Q: A lone tryptophan stands among several tyrosines at this site on the target, a bacterial YdhG-like domain-containing protein.

The target's sequence is MTAFIAAIADERRRADTKTVVKMLKRVTGCPPKMWGSSIIGFDRYAYEYASGRTGELCIIGVSPRKAALTLYIMPGFDAYESLMNKLGPHKTGKSCLYIKRLDDVDMDALAALCDASVKWMRAKYH

The starting minibinder, 65 residues long, is RVPKLDPIQAAAFIMLRDAVLEAVGGEVDLDDYDDLARAAERAARDNPRARRLLRDFRDEVLEPR

This is the structural model for those sequences.
Amino acid sequence: MTAFIAAIADERRRADTKTVVKMLKRVTGCPPKMWGSSIIGFDRYAYEYASGRTGELCIIGVSPRKAALTLYIMPGFDAYESLMNKLGPHKTGKSCLYIKRLDDVDMDALAALCDASVKWMRAKYH
Amino acid sequence: RVPKLDPIQAAAFIMLRDAVLEAVGGEVDLDDYDDLARAAERAARDNPRARRLLRDFRDEVLEPR
Repeated sequence: MTAFIAAIADERRRADTKTVVKMLKRVTGCPPKMWGSSIIGFDRYAYEYASGRTGELCIIGVSPRKAALTLYIMPGFDAYESLMNKLGPHKTGKSCLYIKRLDDVDMDALAALCDASVKWMRAKYH
Repeated sequence: RVPKLDPIQAAAFIMLRDAVLEAVGGEVDLDDYDDLARAAERAARDNPRARRLLRDFRDEVLEPR
């Protein structure tokens, strides 16, 4: 994980990644770990596909991408509309929250969103 | 409330997207499921992990059940 963050070429993206990692460590109480190629994730949940195949993934995570910092909010965003309205500039995909610069974002709202997502995921899957 | 990916579907989507972005190294918009599947087929040609992730994604997100 440390080498992965150090290899982020853009200084702004590297700093924002460190900030999110610290926040997620506080929110989850868990150490960060690498998932897949680029996902810095916290905690885990296990699941079984309809096929019977099993898997696991982090409860919440972040990837520093070229276009945006990507946060993984597994429950999606429908339940968090008021927080999303306070957040500042962002885009959403399926369970993906895209942020270009943390300077433009309400960090209290982001932390509240992440805390809510983590609590929901733990209640459902732990 | 509008239906969304459940977290199991989200895991299949997120993991495949991660693998494809690693393979292509780009800023391609992979939030479209068909575009993601097509990119994944190209990435999966010689990559057993990408093939497994694509199978899971198809089973859980594109063709559930």

What is the evidence on how substitutions in the binder affect binding?

A: Every structure and binding effect discussed here is a computed prediction, with no measurement behind it.

Q: Relative to the starting design, would Arg17 to His be expected to raise or lower binding?

A: Lower it, most likely. Arg17, in the binder's first helix, lies against target Tyr98 and hydrogen-bonds to it. Histidine does neither, and binder Asp31 also stops packing against that ring. These losses seem to outweigh any relief from removing a positive charge near target Arg65.

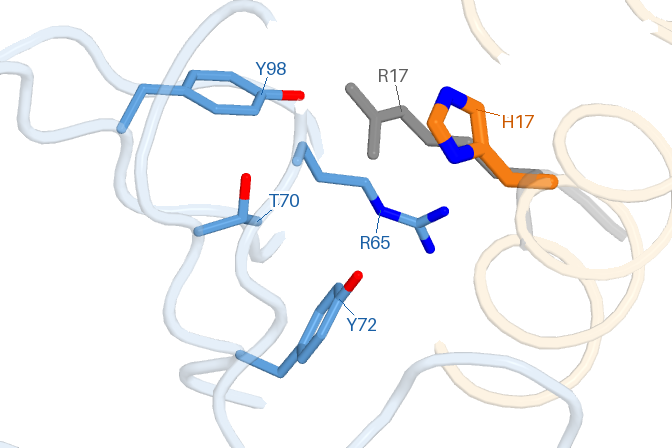
Arg17 to His, with the old side chain gray, the new one orange, and target residues, including Arg65 and Tyr98, blue. Each close-up shows one of several predicted models, with close polar atoms joined by dashes; the text follows the consensus of the predictions, so the two can differ.

Q: Is complex formation favoured or disfavoured by Arg1 to Gln with Arg17 to Leu?

A: Strongly disfavoured, in the prediction. Originally, binder Arg1 touches target Ala79 and Arg17 bonds to target Tyr98. Leucine cannot make that hydrogen bond, but this design has no reliable placement on the target, so its contacts are unknown.

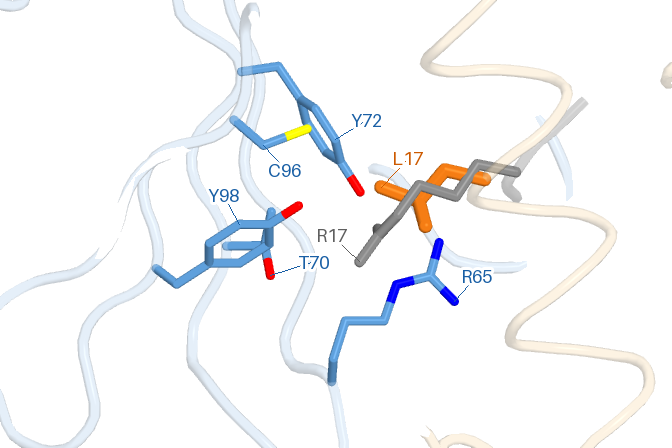
Arg17 to Leu, shown with target Arg65, Tyr72, Cys96 and Tyr98.

Q: State whether Phe13 to Trp with Asp18 to Tyr is favourable or unfavourable for binding.

A: Predicted to be very unfavourable. Both sit in the first helix. Tryptophan keeps the contact with target Lys94 and adds Cys96. Tyrosine still bonds to target Ser37, but gives up the aspartate's hydrogen bonds to Ser38 and salt bridge with Arg65. A small carboxylate probably suits that polar patch better, though either substitution could be responsible.

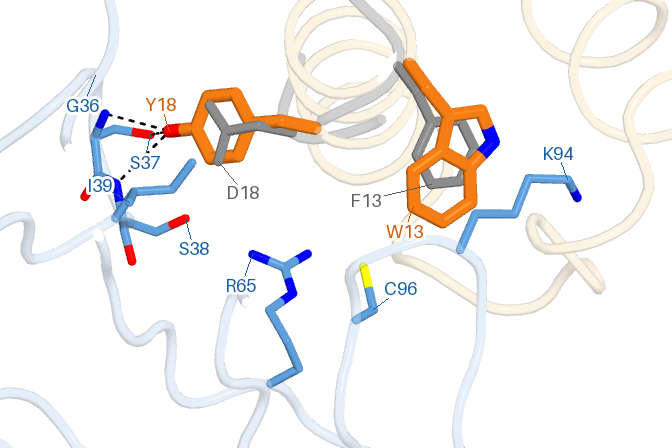
Asp18 to Tyr and Phe13 to Trp, with target Ser37, Ser38, Arg65, Lys94 and Cys96.

Q: Tell me plainly whether Tyr33 to Asp with Glu60 to Arg helps or harms binding.

A: It harms predicted binding. In the binder's second helix, Tyr33 rests against target Lys94, which the shorter aspartate hardly reaches. In the third, Arg60 stays against target Tyr49 but lacks the glutamate's hydrogen bond to the Ala50 backbone. Either loss could matter.

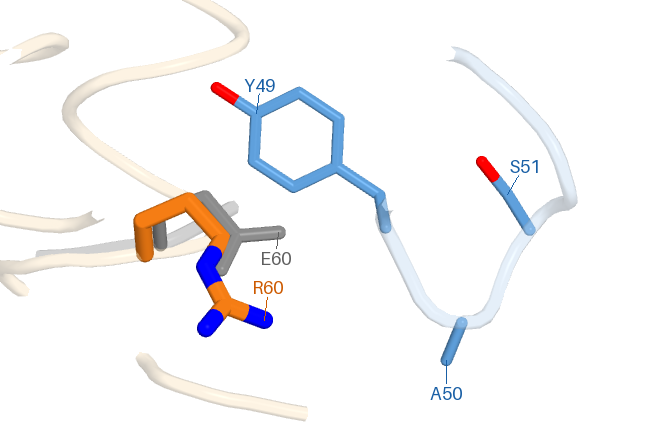
Glu60 to Arg, beside target Tyr49, Ala50 and Ser51.

Q: Does the Arg1 to Asn design bind less well than the best design so far, still the starting one?

A: No, it is predicted to bind better, and Asn1 is carried forward. The arginine at the binder's tip lies against target Ala79, whereas asparagine only grazes it. The contacts do not explain the gain.

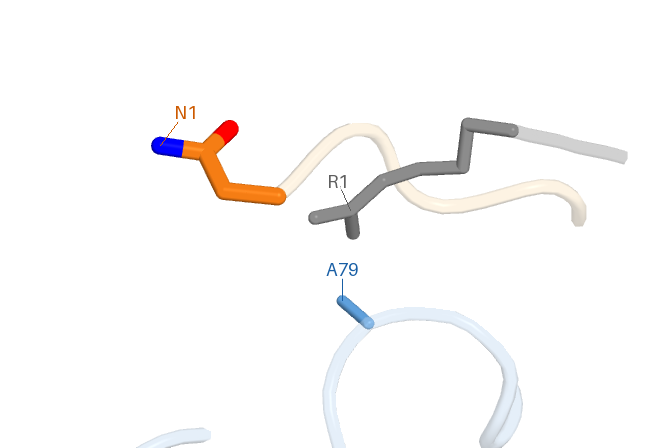
Arg1 to Asn near target Ala79, with the old binder laid onto the new pose.

Q: Is this binder improved by Pro3 to Glu with Glu27 to Asp?

A: It appears so from the predictions, and both loop substitutions join Asn1 in the best design so far. Glu27 hydrogen-bonds to the backbone of target Ala67, while the shorter Asp27 bonds to the backbones of both Lys66 and Ala67. Glu3 gives up the proline's packing against target Pro75 and Trp120, but binder Lys4 takes over those contacts and adds Ala79. The gain could come from either loop or both.

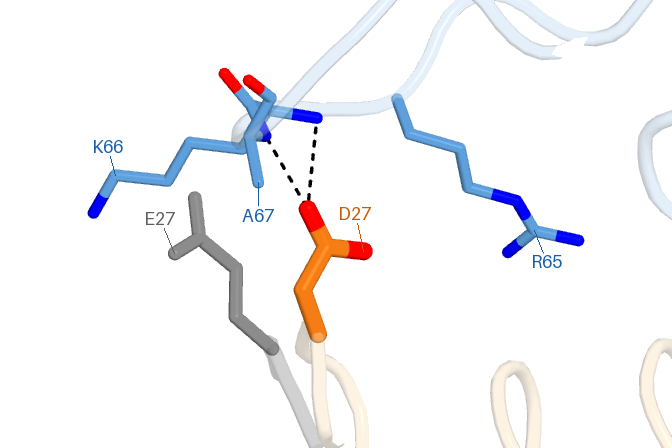
Glu27 to Asp, beside target Arg65, Lys66 and Ala67.

Q: Would Val2 to Pro with Glu22 to Gly be expected to raise or lower binding?

A: Neither; predicted binding stays about the same, and the pair is not kept. Binder Val2 only brushes target Ala79, and proline finds no lasting contact. In the first helix, glycine loses most of Glu22's contact with target Ser37, which suggests that this contact contributes little.

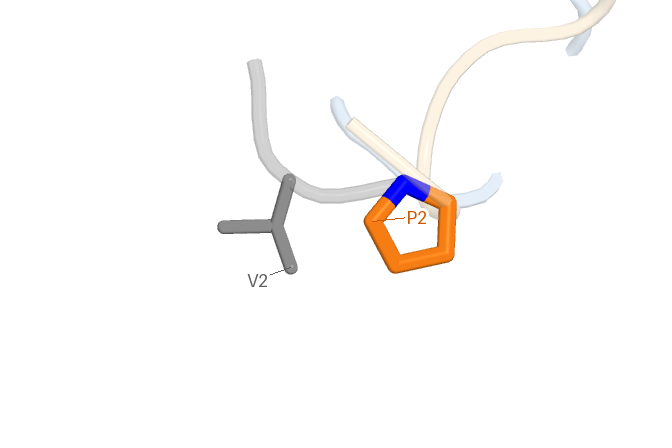
Val2 to Pro, with the old binder laid onto the new pose and no target residue close enough to draw.

Q: Is complex formation favoured or disfavoured by Leu30 to Pro?

A: Heavily disfavoured, as modelled. Binder Leu30 lies in a loop and has no consistent contact with the target, and the proline design cannot be placed with confidence. Proline restricts the backbone, so it may distort the loop carrying binder Asp27 and Asp31, both of which hydrogen-bond to the target.

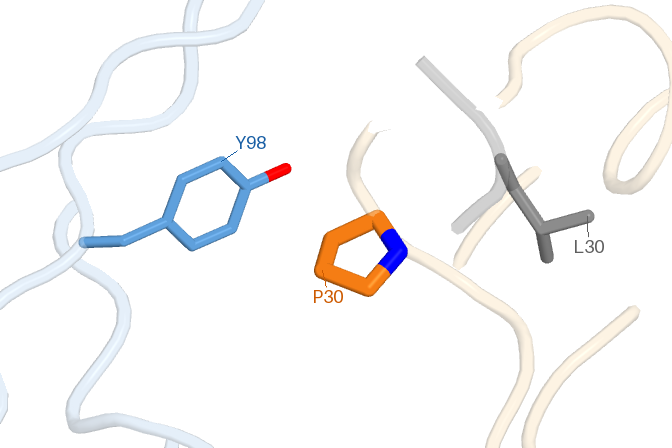
Leu30 to Pro, laid onto the earlier design's pose, with target Tyr98.

Q: State whether Met15 to Asn is favourable or unfavourable.

A: Unfavourable for predicted binding. Met15, in the first helix, makes a hydrophobic contact with target Leu57, which asparagine exchanges for a hydrogen bond to Tyr47. Binder Ala11 also leaves Leu57, and binder Asp18 loses its hydrogen bonds to target Ser37. The polar gain apparently does not repay these losses.

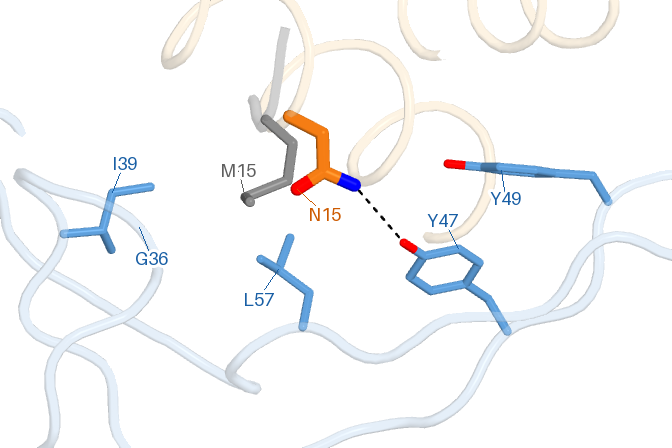
Met15 to Asn, among target Ile39, Tyr47, Tyr49 and Leu57.

Q: Does Ile8 to Thr with Arg17 to His help or harm binding?

A: It is expected to harm it greatly. Early in the first helix, threonine still lies against target Tyr47 and Tyr49, though it offers the rings less hydrophobic surface than isoleucine. Histidine loses the arginine's contacts with target Cys96 and Tyr98, and binder Lys4 trades its packing for a salt bridge with target Asp78. His17 is unfavourable alone in the starting design, so it probably contributes here.

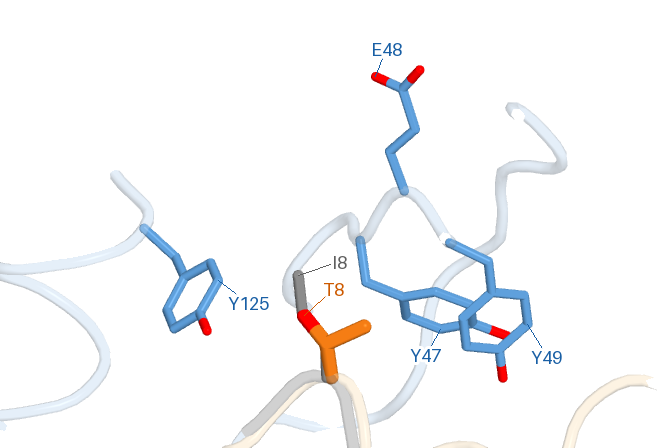
Ile8 to Thr, with target Tyr47, Tyr49 and Tyr125.

Q: Does the design with Asp6 to Thr and Ile8 to Thr bind less well than the best design so far?

A: Yes, less well, according to the prediction. Binder Asp6, just before the first helix, skims target Tyr125, while Thr6 has no settled partner. Thr8 again keeps both tyrosine contacts, but binder Lys4 stops packing against target Pro75, Ala79 and Trp120. Both Thr8 designs fare worse, which hints at a preference for isoleucine without isolating it.

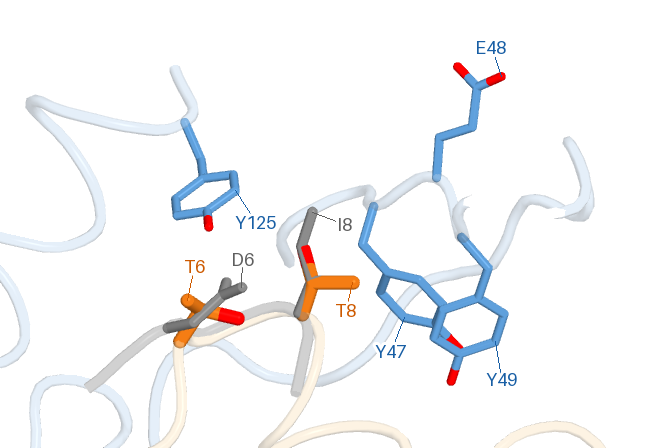
Ile8 to Thr and Asp6 to Thr, near target Tyr47, Tyr49 and Tyr125.

Q: Is the binder improved by Met15 to Asn with Tyr33 to Phe?

A: It appears not; computed binding worsens. Phenylalanine preserves the tyrosine's contact with target Lys94, while Asn15 again swaps target Leu57 for a bond to Tyr47. Binder Lys4 loses its packing too, though it bonds to the backbone of target Pro75. Asn15, unfavourable by itself, is the likelier cause.

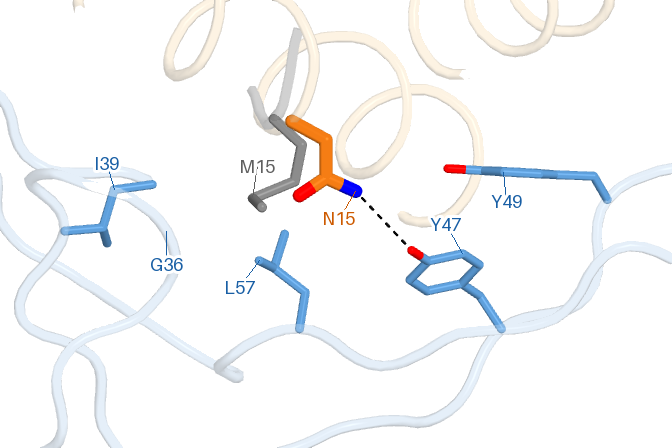
Met15 to Asn, with target Tyr47, Tyr49 and Leu57.

Q: Would Ile14 to Met be expected to raise or lower binding?

A: Lower it, most likely, and by a lot. From the middle of the first helix, Ile14 fits against target Leu57, Tyr72 and Met74. Methionine keeps the last two but loses Leu57. Both side chains are hydrophobic, so the patch seems to prefer isoleucine's compact, branched shape to a flexible chain.

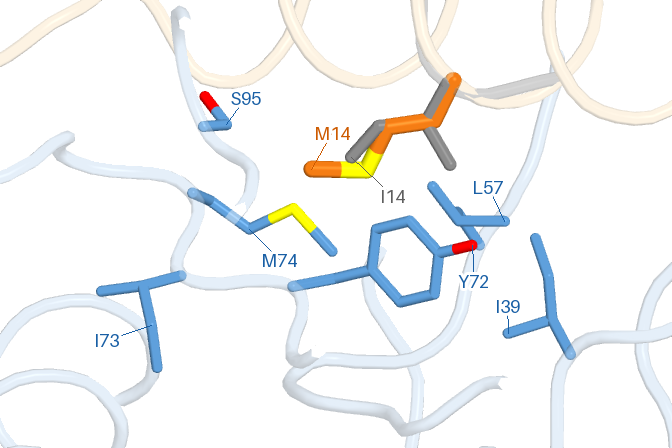
Ile14 to Met, among target Leu57, Tyr72 and Met74.

Q: Is complex formation favoured or disfavoured by Asp27 to Glu with Asp56 to Ala?

A: Predicted to be strongly disfavoured. Glu27 forms a salt bridge with target Lys66 in place of the aspartate's backbone hydrogen bonds. In the third helix, Ala56 still touches target Arg53 but loses the salt bridge to it and the contact with Tyr49. Both substitutions remove polar interactions, and their shares cannot be separated.

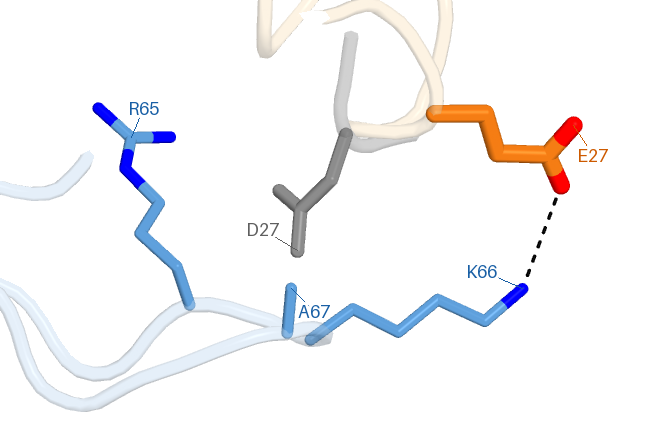
Asp27 to Glu, next to target Arg65, Lys66 and Ala67.

Q: State whether Leu5 to Gln with Leu21 to Ile is favourable or unfavourable.

A: Very unfavourable, as computed. In the binder's opening loop, glutamine keeps the leucine's backbone hydrogen bond and contact with target Pro75 but loses Gly76 and Lys94. In the first helix, Ile21 rests against target Arg65 as leucine does. The visible losses point to position 5, but isoleucine's lower helix propensity could also count.

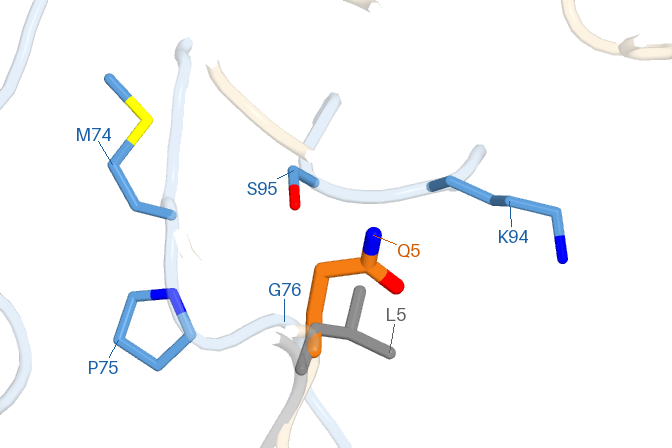
Leu5 to Gln, with target Pro75, Gly76 and Lys94.

Q: Tell me plainly whether Arg17 to Met helps or harms.

A: It harms modelled binding. Methionine retains target Cys96 but loses the packing and hydrogen bond with Tyr98, and binder Lys4 again loses its packing. Histidine, leucine and methionine all lack arginine's long reach to a hydrogen-bonding tip, which may be what this position needs.

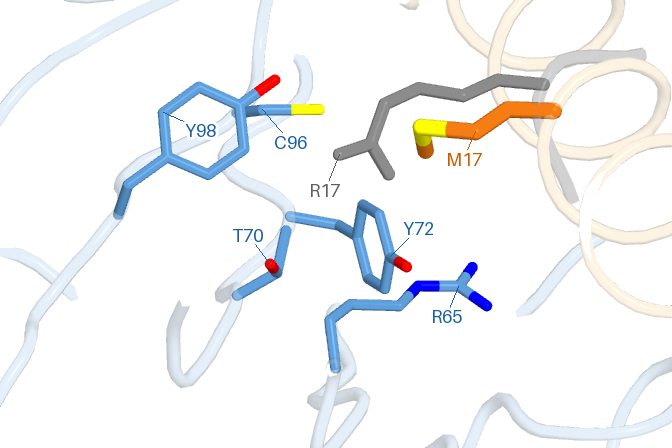
Arg17 to Met, near target Tyr72, Cys96 and Tyr98.

Q: Which design is best overall?

A: The one combining Arg1 to Asn, Pro3 to Glu and Glu27 to Asp. It is predicted to bind far better than the start, with a confidently modelled interface.

Its sequence is NVEKLDPIQAAAFIMLRDAVLEAVGGDVDLDDYDDLARAAERAARDNPRARRLLRDFRDEVLEPR

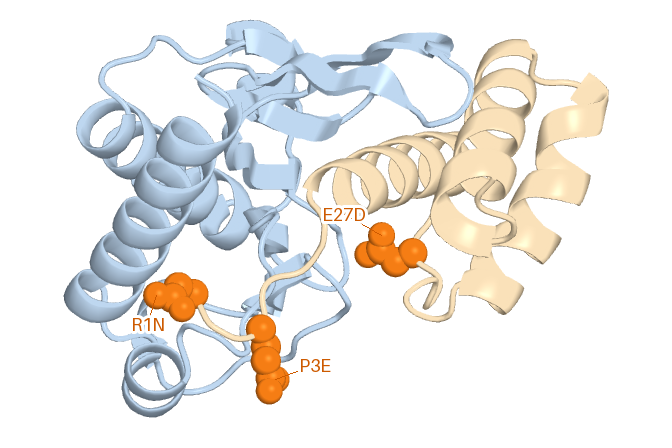
The whole final complex, with the target pale blue, the binder pale orange and the side chains that differ from the start as orange spheres.

Q: What does this target want from a binder?

A: The predictions favour a first helix with hydrophobic side chains against the target's Leu57 and nearby tyrosines: branched Ile14, Met15 and probably Ile8. Binder Pro7, never varied, meets target Trp120. Along the same helix, they favour Arg17 reaching target Tyr98 and, less certainly, Asp18 bonding to target Ser37 and Ser38.

Around that core, paired substitutions suggest keeping hydrophobic Leu5 and an aromatic ring at position 33 against target Lys94, short Asp27 at the backbone of target Lys66 and Ala67, and acidic Asp56 and Glu60 at target Arg53 and Ala50 respectively. The predictions argue against proline at binder position 30, methionine at 14, asparagine at 15, and replacements at 17 that give up target Tyr98.